# Side-chain swaps in a minibinder against a HicA family toxin

The target is a type II toxin-antitoxin system HicA family toxin from an unclassified Methanoculleus.

Target sequence: MSRRPANRKARYHQISSTRSISLPRHPVVSGFETIKALKKLGFSFLRQVGSHVQMRKVVEGRRLRVTIPLHDELSTATLNTIVTDVAEFEGMTKEQIYDLLR

Starting minibinder: MSKYYEELLEIAKEYEESTGKELTEKRKKVYENIAKSSAKDGGEPAVRFMRRLLEKGEISEFLDMLAEDMEQ

Here is the predicted structure of the unmutated complex.
């Protein structure tokens, strides 16, 4: 149960550290950047519906459909949902998926 | 249609004027589909999305990517 002990500790130890001000963690992850990453993972465009794009990947009786808002910045919640679903489908960690979005 | 649809069409004109090239038929079709449906549901966020692509010079790349899958 101790898998996540140190979120606060890692951020707390910022004395003379520049990590808390190193804002590469907030590059805008846009809908377009997300679409490009999913294309690299083998997802194909399915359709455009309203202000969203649907992409799909099918692998031997399994499929995942992902809906991506056409926004210049995806909300954290939306991005986390997409990343979680894709990670489970691909058998990758969420961190690996986030690395593709950077 | 709506003001957002009109604004999306203006972005396409700005793109064509700045590049000196008209959108190809495939690009026009993808763009029109986005503009028509997004103006209804997406509103201002859809306009911001396209304006951002215009500023970054990425409109053609985006449209080509979506159009590529339409041939399937």
């Amino acid at each position: 149960m101790s898998r996540r002990p140190a979120n606060r500790k890692a951020r707390y130890h910022q004395i003379s550290s520049t990590r808390s001000i190193s804002l590469p963690r907030h590059p805008v992850v846009s809908g377009f950047e997300t679409i490009k990453a999913l294309k690299k993972l083998g997802f194909s465009f399915l359709r455009q519906v309203g202000s969203h794009v649907q992409m799909r990947k099918v692998v031997e009786g399994r499929r995942l459909r992902v809906t991506i808002p056409l926004h210049d910045e995806l909300s954290t919640a939306t991005l986390n949902t997409i990343v979680t679903d894709v990670a489970e489908f691909e058998g990758m960690t969420k961190e690996q998926i986030y690395d593709l979005l950077r | 249609m709506s003001k957002y649809y009109e604004e999306l069409l203006e972005i396409a004109k700005e793109y064509e004027e700045s590049t000196g090239k008209e959108l190809t038929e495939k690009r026009k079709k993808v763009y029109e589909n986005i503009a028509k449906s997004s103006a209804k549901d997406g509103g201002e966020p859809a306009v911001r999305f396209m304006r951002r692509l215009l500023e970054k010079g990425e409109i053609s790349e985006f449209l080509d990517m979506l159009a590529e899958d339409m041939e399937q």

Every structure and binding outcome described here is predicted by computation, not measured.

1. Problem: Binder Leu53, Glu61 and Phe62 all rest against target Phe32, and Phe62 also meets target Leu70. What does p.Leu53Ser/p.Glu61Ser/p.Phe62Leu do? Solution: The variant ranks far lower than the start, which remains the working design. It cannot be placed reliably on the target. Shrinking these side chains together probably removes much of the cover over the nonpolar Phe32 ring.

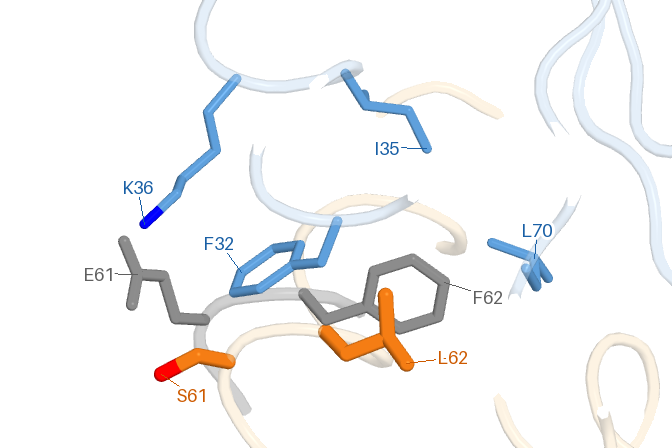
The swaps p.Phe62Leu/p.Glu61Ser, with old side chains in gray, new ones in orange, and target Phe32, Ile35, Lys36 and Leu70 in blue. The close-ups each come from a single predicted structure, whose polar contacts are dashed; a bond that most other predictions lack is treated as absent in the text.

2. Problem: Binder Phe49 touches target Phe32, Leu70 and His71, while binder Glu58 meets target Phe32 and binder Leu66 meets target Phe45. How does p.Phe49Met/p.Glu58Asn/p.Leu66Phe fare? Solution: Predicted binding is reduced. Met49 trades target Phe32 for Asp72, Asn58 keeps its contact, and Phe66 adds target Val53. Binder Glu61 also gains a salt bridge to target Lys36. Losing the ring at 49 may outweigh these gains, though no swap is tested alone.

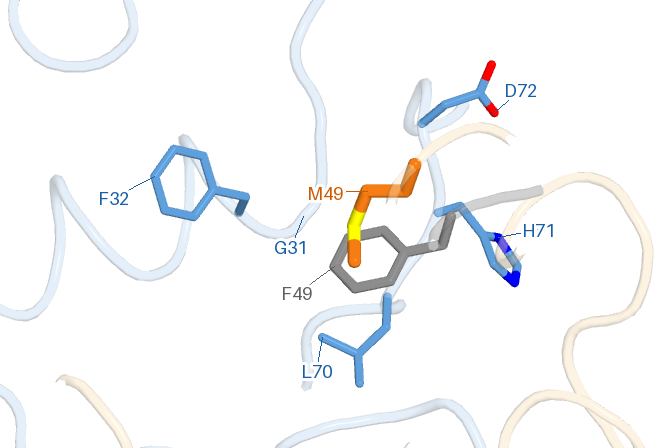
The swap p.Phe49Met beside target Phe32, Leu70, His71 and Asp72.

3. Problem: Binder Ile34 lies against target Gln48, Phe49 against target Phe32, Leu70 and His71, and Leu66 against target Phe45. What follows from p.Ile34Thr/p.Phe49Met/p.Leu66Pro? Solution: It comes out far behind in the prediction, with no dependable bound arrangement. Proline lacks the backbone hydrogen that a helix uses for bonding, so disruption of the binder's fourth helix is a plausible contributor.

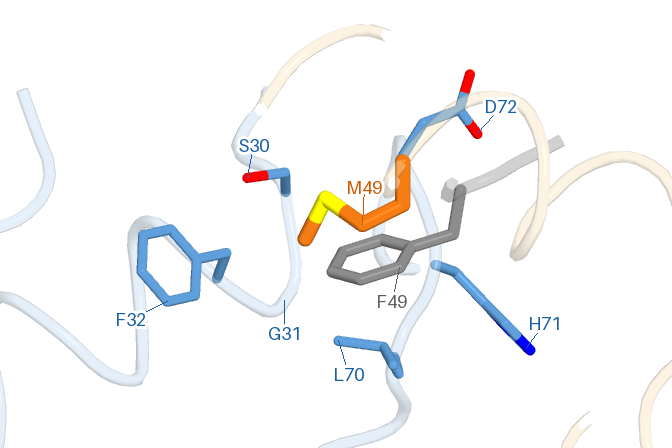
The swap p.Phe49Met among target Gly31, Phe32, Leu70 and His71.

4. Problem: Binder Leu53, Glu61 and Met65 contact target Phe32, with Met65 also reaching target Lys36 and Lys39. Where does p.Leu53Tyr/p.Glu61Asp/p.Met65Leu rank? Solution: It ranks far lower, and the complex is too uncertain to read contacts from. A bulkier ring, a shorter acid and a branched chain may together fit poorly around Phe32, even though the chemical changes look modest.

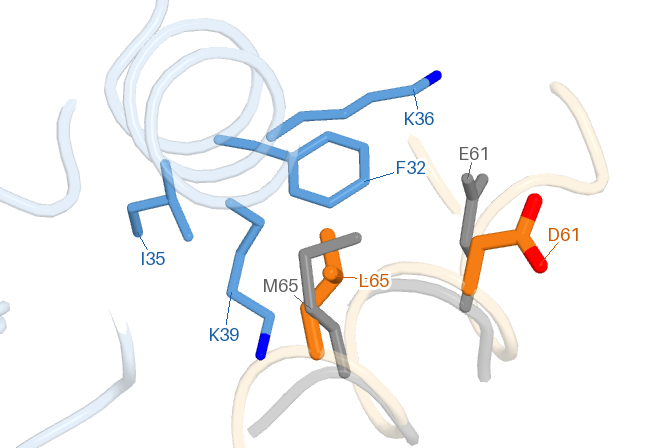
The swaps p.Met65Leu/p.Glu61Asp with target Phe32, Ile35, Lys36 and Lys39.

5. Problem: Binder Ala46 only grazes target Leu70, while binder Glu58 and Glu61 lean on target Phe32. What is expected of p.Ala46Gly/p.Glu58Asp/p.Glu61Lys? Solution: The set is expected to reduce affinity greatly. No trustworthy placement emerges. Glycine may loosen the binder's third helix, and Lys61 may repel nearby target Lys36, but neither effect is isolated.

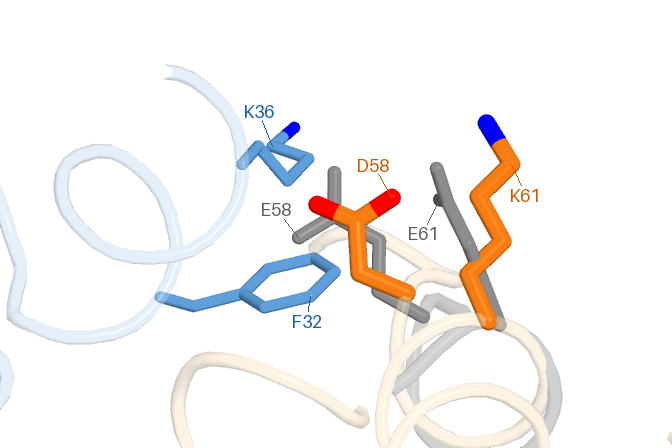
The swaps p.Glu58Asp/p.Glu61Lys near target Phe32 and Lys36.

6. Problem: Ala46, in the binder's third helix, scarcely reaches target Leu70. What does p.Ala46Ile do by itself? Solution: Predicted binding is improved, and this becomes the working design. Ile46 now sits against Leu70. The larger nonpolar side chain probably fills space that alanine's methyl group leaves open.

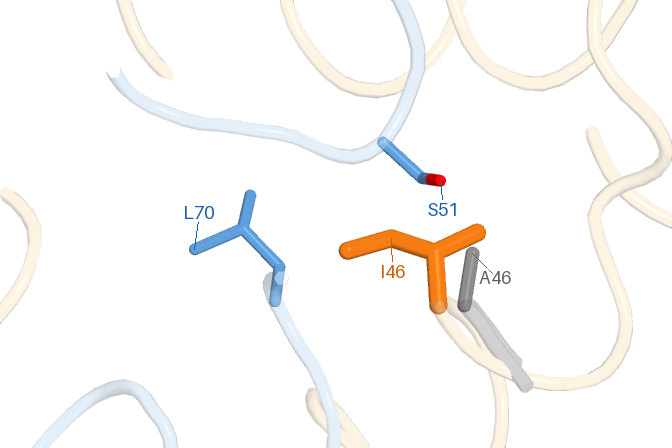
The swap p.Ala46Ile next to target Ser51 and Leu70.

7. Problem: Binder Asp41 touches target Gly50 and hydrogen-bonds to target Ser51. Binder Phe49 meets target Gly31, Phe32, Leu70 and His71. Binder Asp69 pairs with target Lys39, touches target Ser44 and Phe45, and hydrogen-bonds to the latter's backbone. How does p.Asp41Tyr/p.Phe49Leu/p.Asp69Ile compare? Solution: It ranks far below the working design. Tyr41 has no stable partner, Leu49 exchanges target Gly31 and Phe32 for Asp72, and Ile69 lies against target Phe45 and Arg47. The lost polar bonds and ring probably outweigh gains elsewhere, including a salt bridge from binder Glu68 to target Lys39.

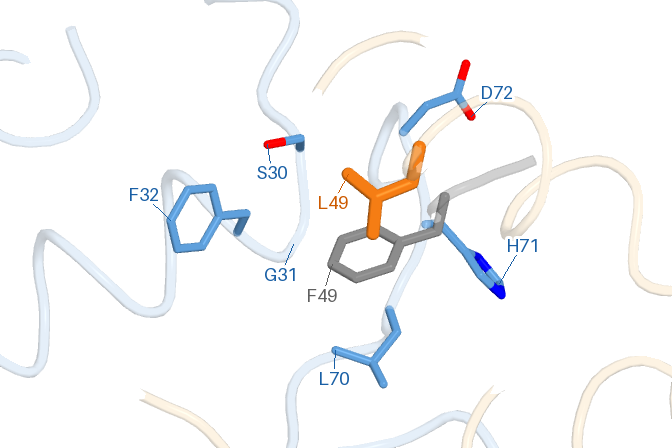
The swap p.Phe49Leu with target Gly31, Phe32, Leu70, His71 and Asp72.

8. Problem: From a binder loop, Asp41 touches target Gly50 and hydrogen-bonds to the side chain and backbone of target Ser51. What happens with p.Asp41Gly? Solution: The swap is expected to reduce affinity. Gly41 makes no lasting contact, although binder Ile46 now reaches target Ser51. The missing hydrogen bonds are the likely cost, perhaps along with a floppier loop.

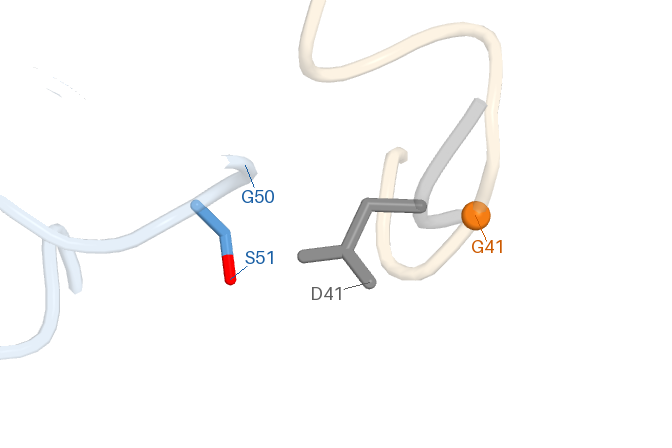
The swap p.Asp41Gly beside target Gly50 and Ser51.

9. Problem: Binder Ile34 touches target Gln48, Phe49 spans target Gly31, Phe32, Leu70 and His71, and Glu61 meets target Phe32. What comes of p.Ile34Tyr/p.Phe49Met/p.Glu61Arg? Solution: Predicted binding is sharply reduced. Tyr34 adds target Leu70, but Met49 leaves target Gly31 and Phe32 for Asp72, and Arg61 brings positive charge close to target Lys36. Binder Asp69 also loses its hydrogen bond to target Phe45. Repulsion and poorer packing may both contribute.

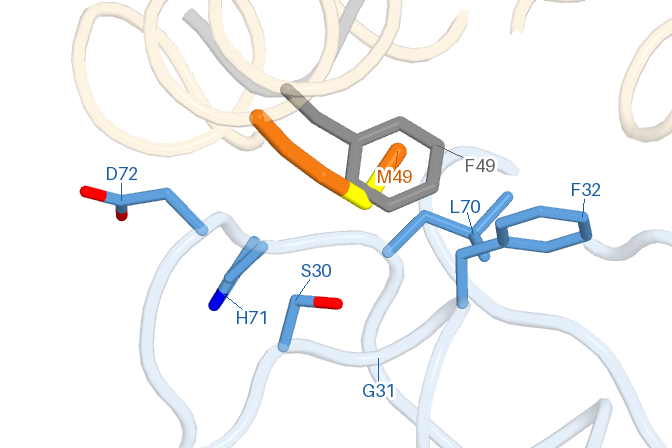
The swap p.Phe49Met shown with target Gly31, Phe32, His71 and Asp72.

10. Problem: Binder Ile46 rests on target Leu70, and one helical turn away Phe49 contacts target Gly31, Phe32, Leu70 and His71. How does p.Ile46Tyr/p.Phe49Thr fare? Solution: The pair falls far behind in the prediction, and the binder finds no convincing position. Tyrosine may crowd the space at 46, while threonine is probably too small to stand in for the ring at 49.

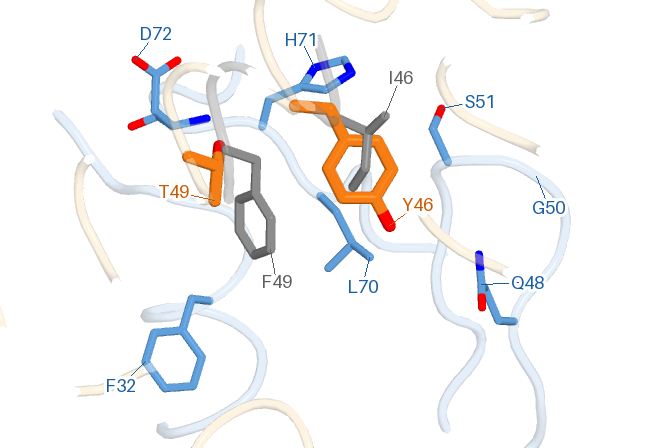
The swaps p.Phe49Thr/p.Ile46Tyr among target Phe32, Ser51, Leu70 and His71.

11. Problem: Binder Phe49 covers target Gly31, Phe32, Leu70 and His71. Binder Asp69 lies by target Ser44, pairs with target Lys39 and bonds to the target Phe45 backbone. What does p.Phe49Val/p.Asp69Glu do? Solution: It ranks far lower. Val49 retains only Leu70, a contact that binder Ile46 loses. Glu69 keeps the salt bridge and touches Phe45 without the hydrogen bond. The shrunken nonpolar patch seems the likelier cause, though the swaps are not separated.

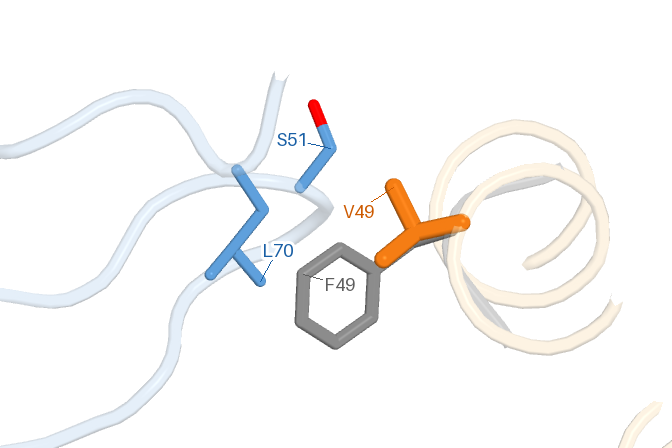
The swap p.Phe49Val near target Ser51 and Leu70, with the old binder laid onto the new pose.

12. Problem: Binder Glu58 touches target Phe32 and forms a salt bridge with target Lys36, while binder Leu66 sits on target Phe45. What is predicted for p.Glu58Arg/p.Leu66Glu? Solution: A large drop in affinity is expected, and no reliable complex is obtained. Placing a charged glutamate against the Phe45 ring is plausibly costly, since it must shed water there. The share due to Arg58 is unknown.

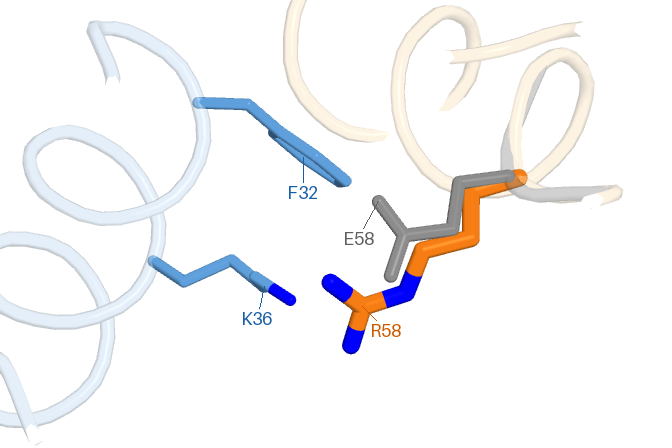
The swap p.Glu58Arg near target Phe32 and Lys36, with the variant laid onto the earlier design's pose.

13. Problem: Binder Arg52 contacts target Asp72, and binder Phe62 nestles against target Phe32 and Leu70. Where does p.Arg52Glu/p.Phe62Arg land? Solution: It comes out far behind in the prediction, with its placement unresolved. Either swap could be responsible, since one would set an acid beside an acid and the other would push a charge into a nonpolar patch.

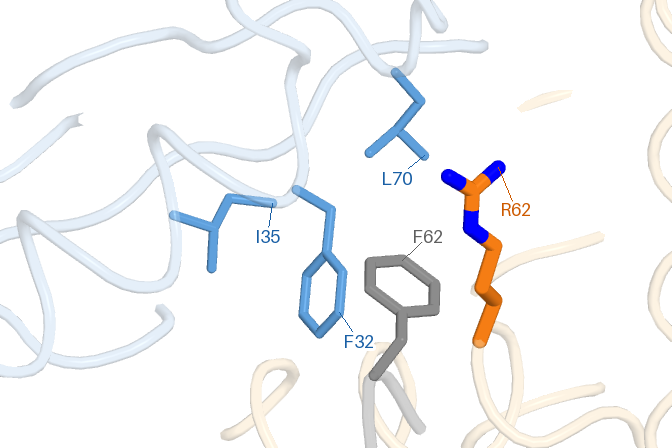
The swap p.Phe62Arg with target Phe32, Ile35 and Leu70, the variant overlaid on the earlier design's pose.

14. Problem: Binder Leu23, in a loop, has no regular target contact. Binder Pro45 touches target His71, and binder Glu58 meets target Phe32 and pairs with target Lys36. What does p.Leu23Phe/p.Pro45Glu/p.Glu58Lys do? Solution: It ranks higher, and all three swaps join the working design. Phe23 still has no steady partner, Glu45 keeps His71, and Lys58 keeps Phe32. Binder Glu61 takes over the bridge to Lys36, while target Lys39 gains a salt bridge with binder Glu68 and a hydrogen bond with the binder's Met65 backbone. This rearrangement may outweigh a lost bridge from binder Arg48 to target Asp72, but no single swap can be credited.

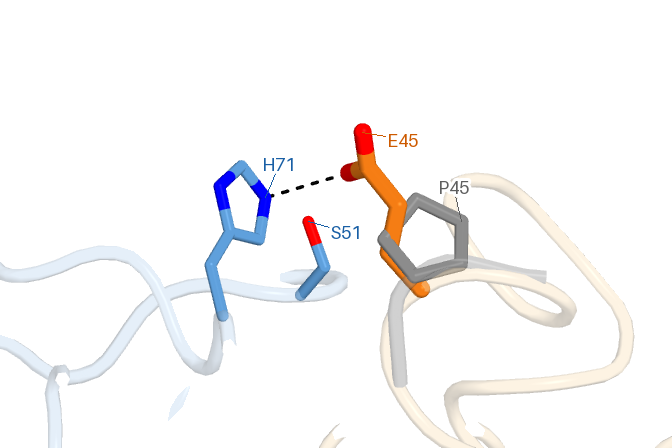
The swap p.Pro45Glu beside target Ser51 and His71.

15. Problem: Binder Ile34, Arg48 and Leu53 touch target Gln48, Asp72 and Phe32, respectively. How does p.Ile34Thr/p.Arg48His/p.Leu53Val compare? Solution: Predicted binding is greatly reduced. Thr34 stays against Gln48 and bonds to it through its own backbone, but binder Ser37 loses its hydrogen bond to that residue. His48 and Val53 both drop out of steady contact, which suggests that the shorter side chains lack the necessary reach.

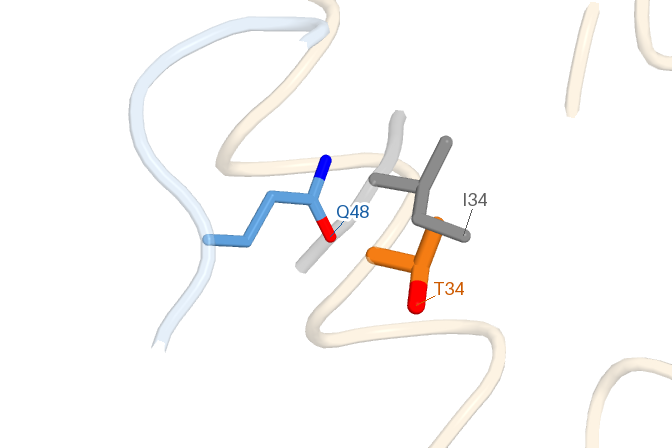
The swap p.Ile34Thr next to target Gln48.

16. Problem: In the binder's second helix, Arg27 has no consistent target partner, while Ser37 hydrogen-bonds to target Gln48 and touches target Gly50. What follows from p.Arg27Gln/p.Ser37Gln? Solution: The pair is expected to enhance affinity and is carried into the working design. Gln27 remains uninvolved, whereas Gln37 lies along Gln48 and hydrogen-bonds to the Gly50 backbone. Binder Lys56 switches its salt bridge from target Glu33 to Asp72. The longer polar side chain at 37 may fit better, though an indirect effect of Gln27 cannot be excluded.

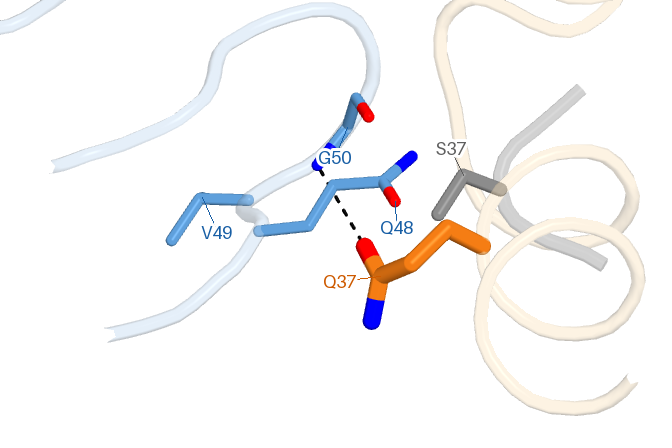
The swap p.Ser37Gln with target Gln48, Val49 and Gly50.

17. Problem: Binder Phe62 contacts target Phe32 and Leu70. Binder Asp69 pairs with target Lys39, touches target Ser44 and Phe45, and bonds to the Phe45 backbone. What does p.Phe62Gln/p.Asp69Asn do? Solution: The variant ranks far lower. Gln62 loses Leu70, and Asn69 only brushes Ser44 and Phe45, without the salt bridge or hydrogen bond. Neutral amides seem to be poor substitutes for this combination of ring and charge.

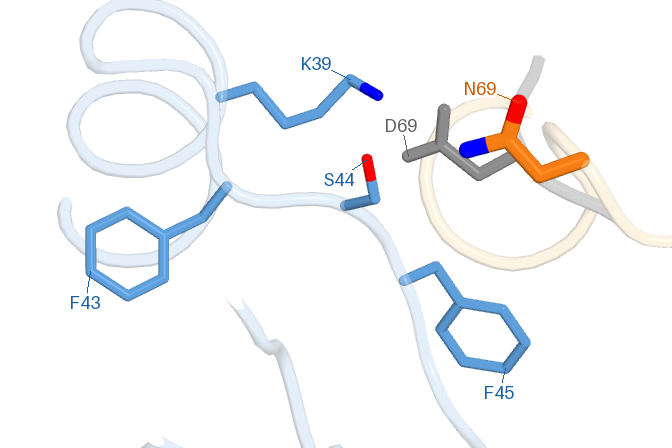
The swap p.Asp69Asn near target Lys39, Ser44 and Phe45.

18. Problem: Binder Glu61 leans on target Phe32 and forms a salt bridge with target Lys36. What happens with p.Glu61His? Solution: Predicted binding is essentially unchanged, and the working design keeps Glu61. His61 rests against both target residues without the salt bridge. That bridge may be worth little, or the ring's packing may compensate for it.

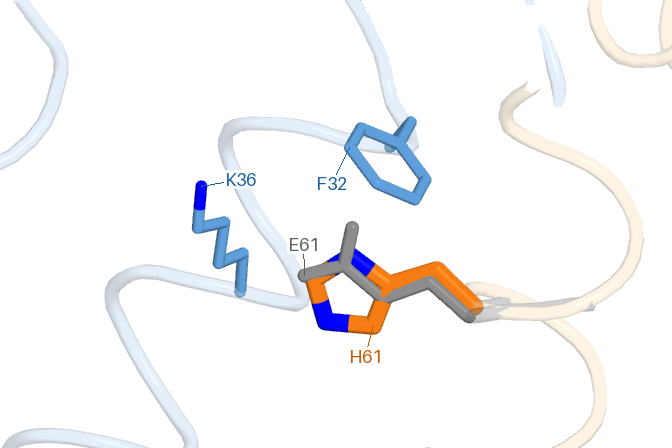
The swap p.Glu61His beside target Phe32 and Lys36.

19. Problem: Binder Ile46 now touches target Gly50 and Ser51. Binder Met65 meets target Phe32, Lys36 and Lys39, bonding to the last through its own backbone. Binder Asp69 pairs with Lys39, touches target Ser44 and bonds to the target Phe45 backbone. How does p.Ile46Leu/p.Met65Phe/p.Asp69Glu fare? Solution: It comes out about level in the prediction and is not kept. Leu46 makes only glancing contacts, Phe65 adds target Ile35, and Glu69 retains the salt bridge. The hydrogen bonds at 65 and 69 disappear, and binder Phe49 slips off target Gly31 and Phe32. Broader packing by Phe65 may offset these losses.

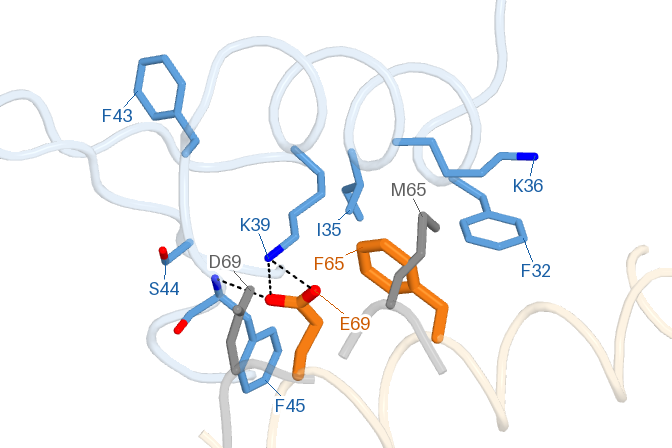
The swaps p.Met65Phe/p.Asp69Glu among target Phe32, Ile35, Lys39 and Phe45.

The best design overall is the working design from step 16, which ranks far higher than the start. It carries p.Leu23Phe/p.Arg27Gln/p.Ser37Gln/p.Pro45Glu/p.Ala46Ile/p.Glu58Lys.

Final sequence: MSKYYEELLEIAKEYEESTGKEFTEKQKKVYENIAKQSAKDGGEEIVRFMRRLLEKGKISEFLDMLAEDMEQ

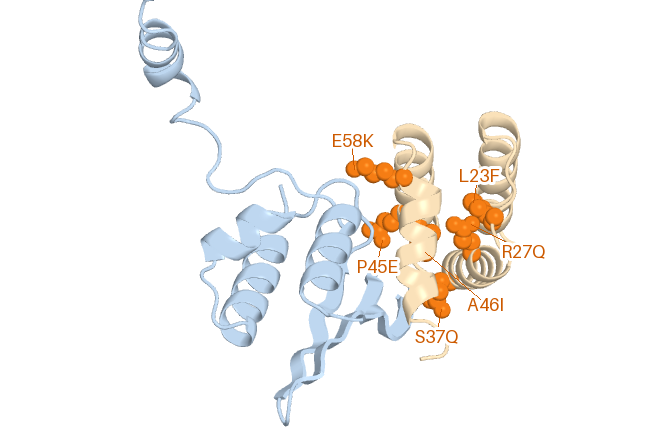
The whole final complex, with the target in pale blue, the binder in pale orange, and side chains that differ from the start as orange spheres.

The predictions favor a binder that covers target Phe32 and Leu70 with large nonpolar side chains. Binder Phe49 and Phe62 reach both, and Leu53 and Met65 add cover over Phe32. Every variant that replaces Phe49, Leu53 or Phe62 ranks lower, as does every variant that replaces Leu66 against target Phe45, although these swaps always come with others. Isoleucine is favored over alanine at binder position 46, and phenylalanine is tolerated at 65 in one combination.

Around this core, the predictions favor complementary polar groups: acids at binder 68 and 69 facing target Lys39, binder Arg52 and Lys56 facing target Asp72, and binder Gln37 reaching the target Gly50 backbone. Binder Asp41 is preferred to glycine where tested, though it is not among the final design's contacts. Binder position 61 accepts glutamate or histidine, while Phe23, Gln27, Gln37, Glu45 and Lys58 are supported only as parts of combined swaps.

The changes that accompany poorer predictions, and so appear best avoided, are smaller side chains in the nonpolar core, charge at binder 62 or 66, proline within the fourth helix, lysine or arginine at 61, and loss of the acid at 69.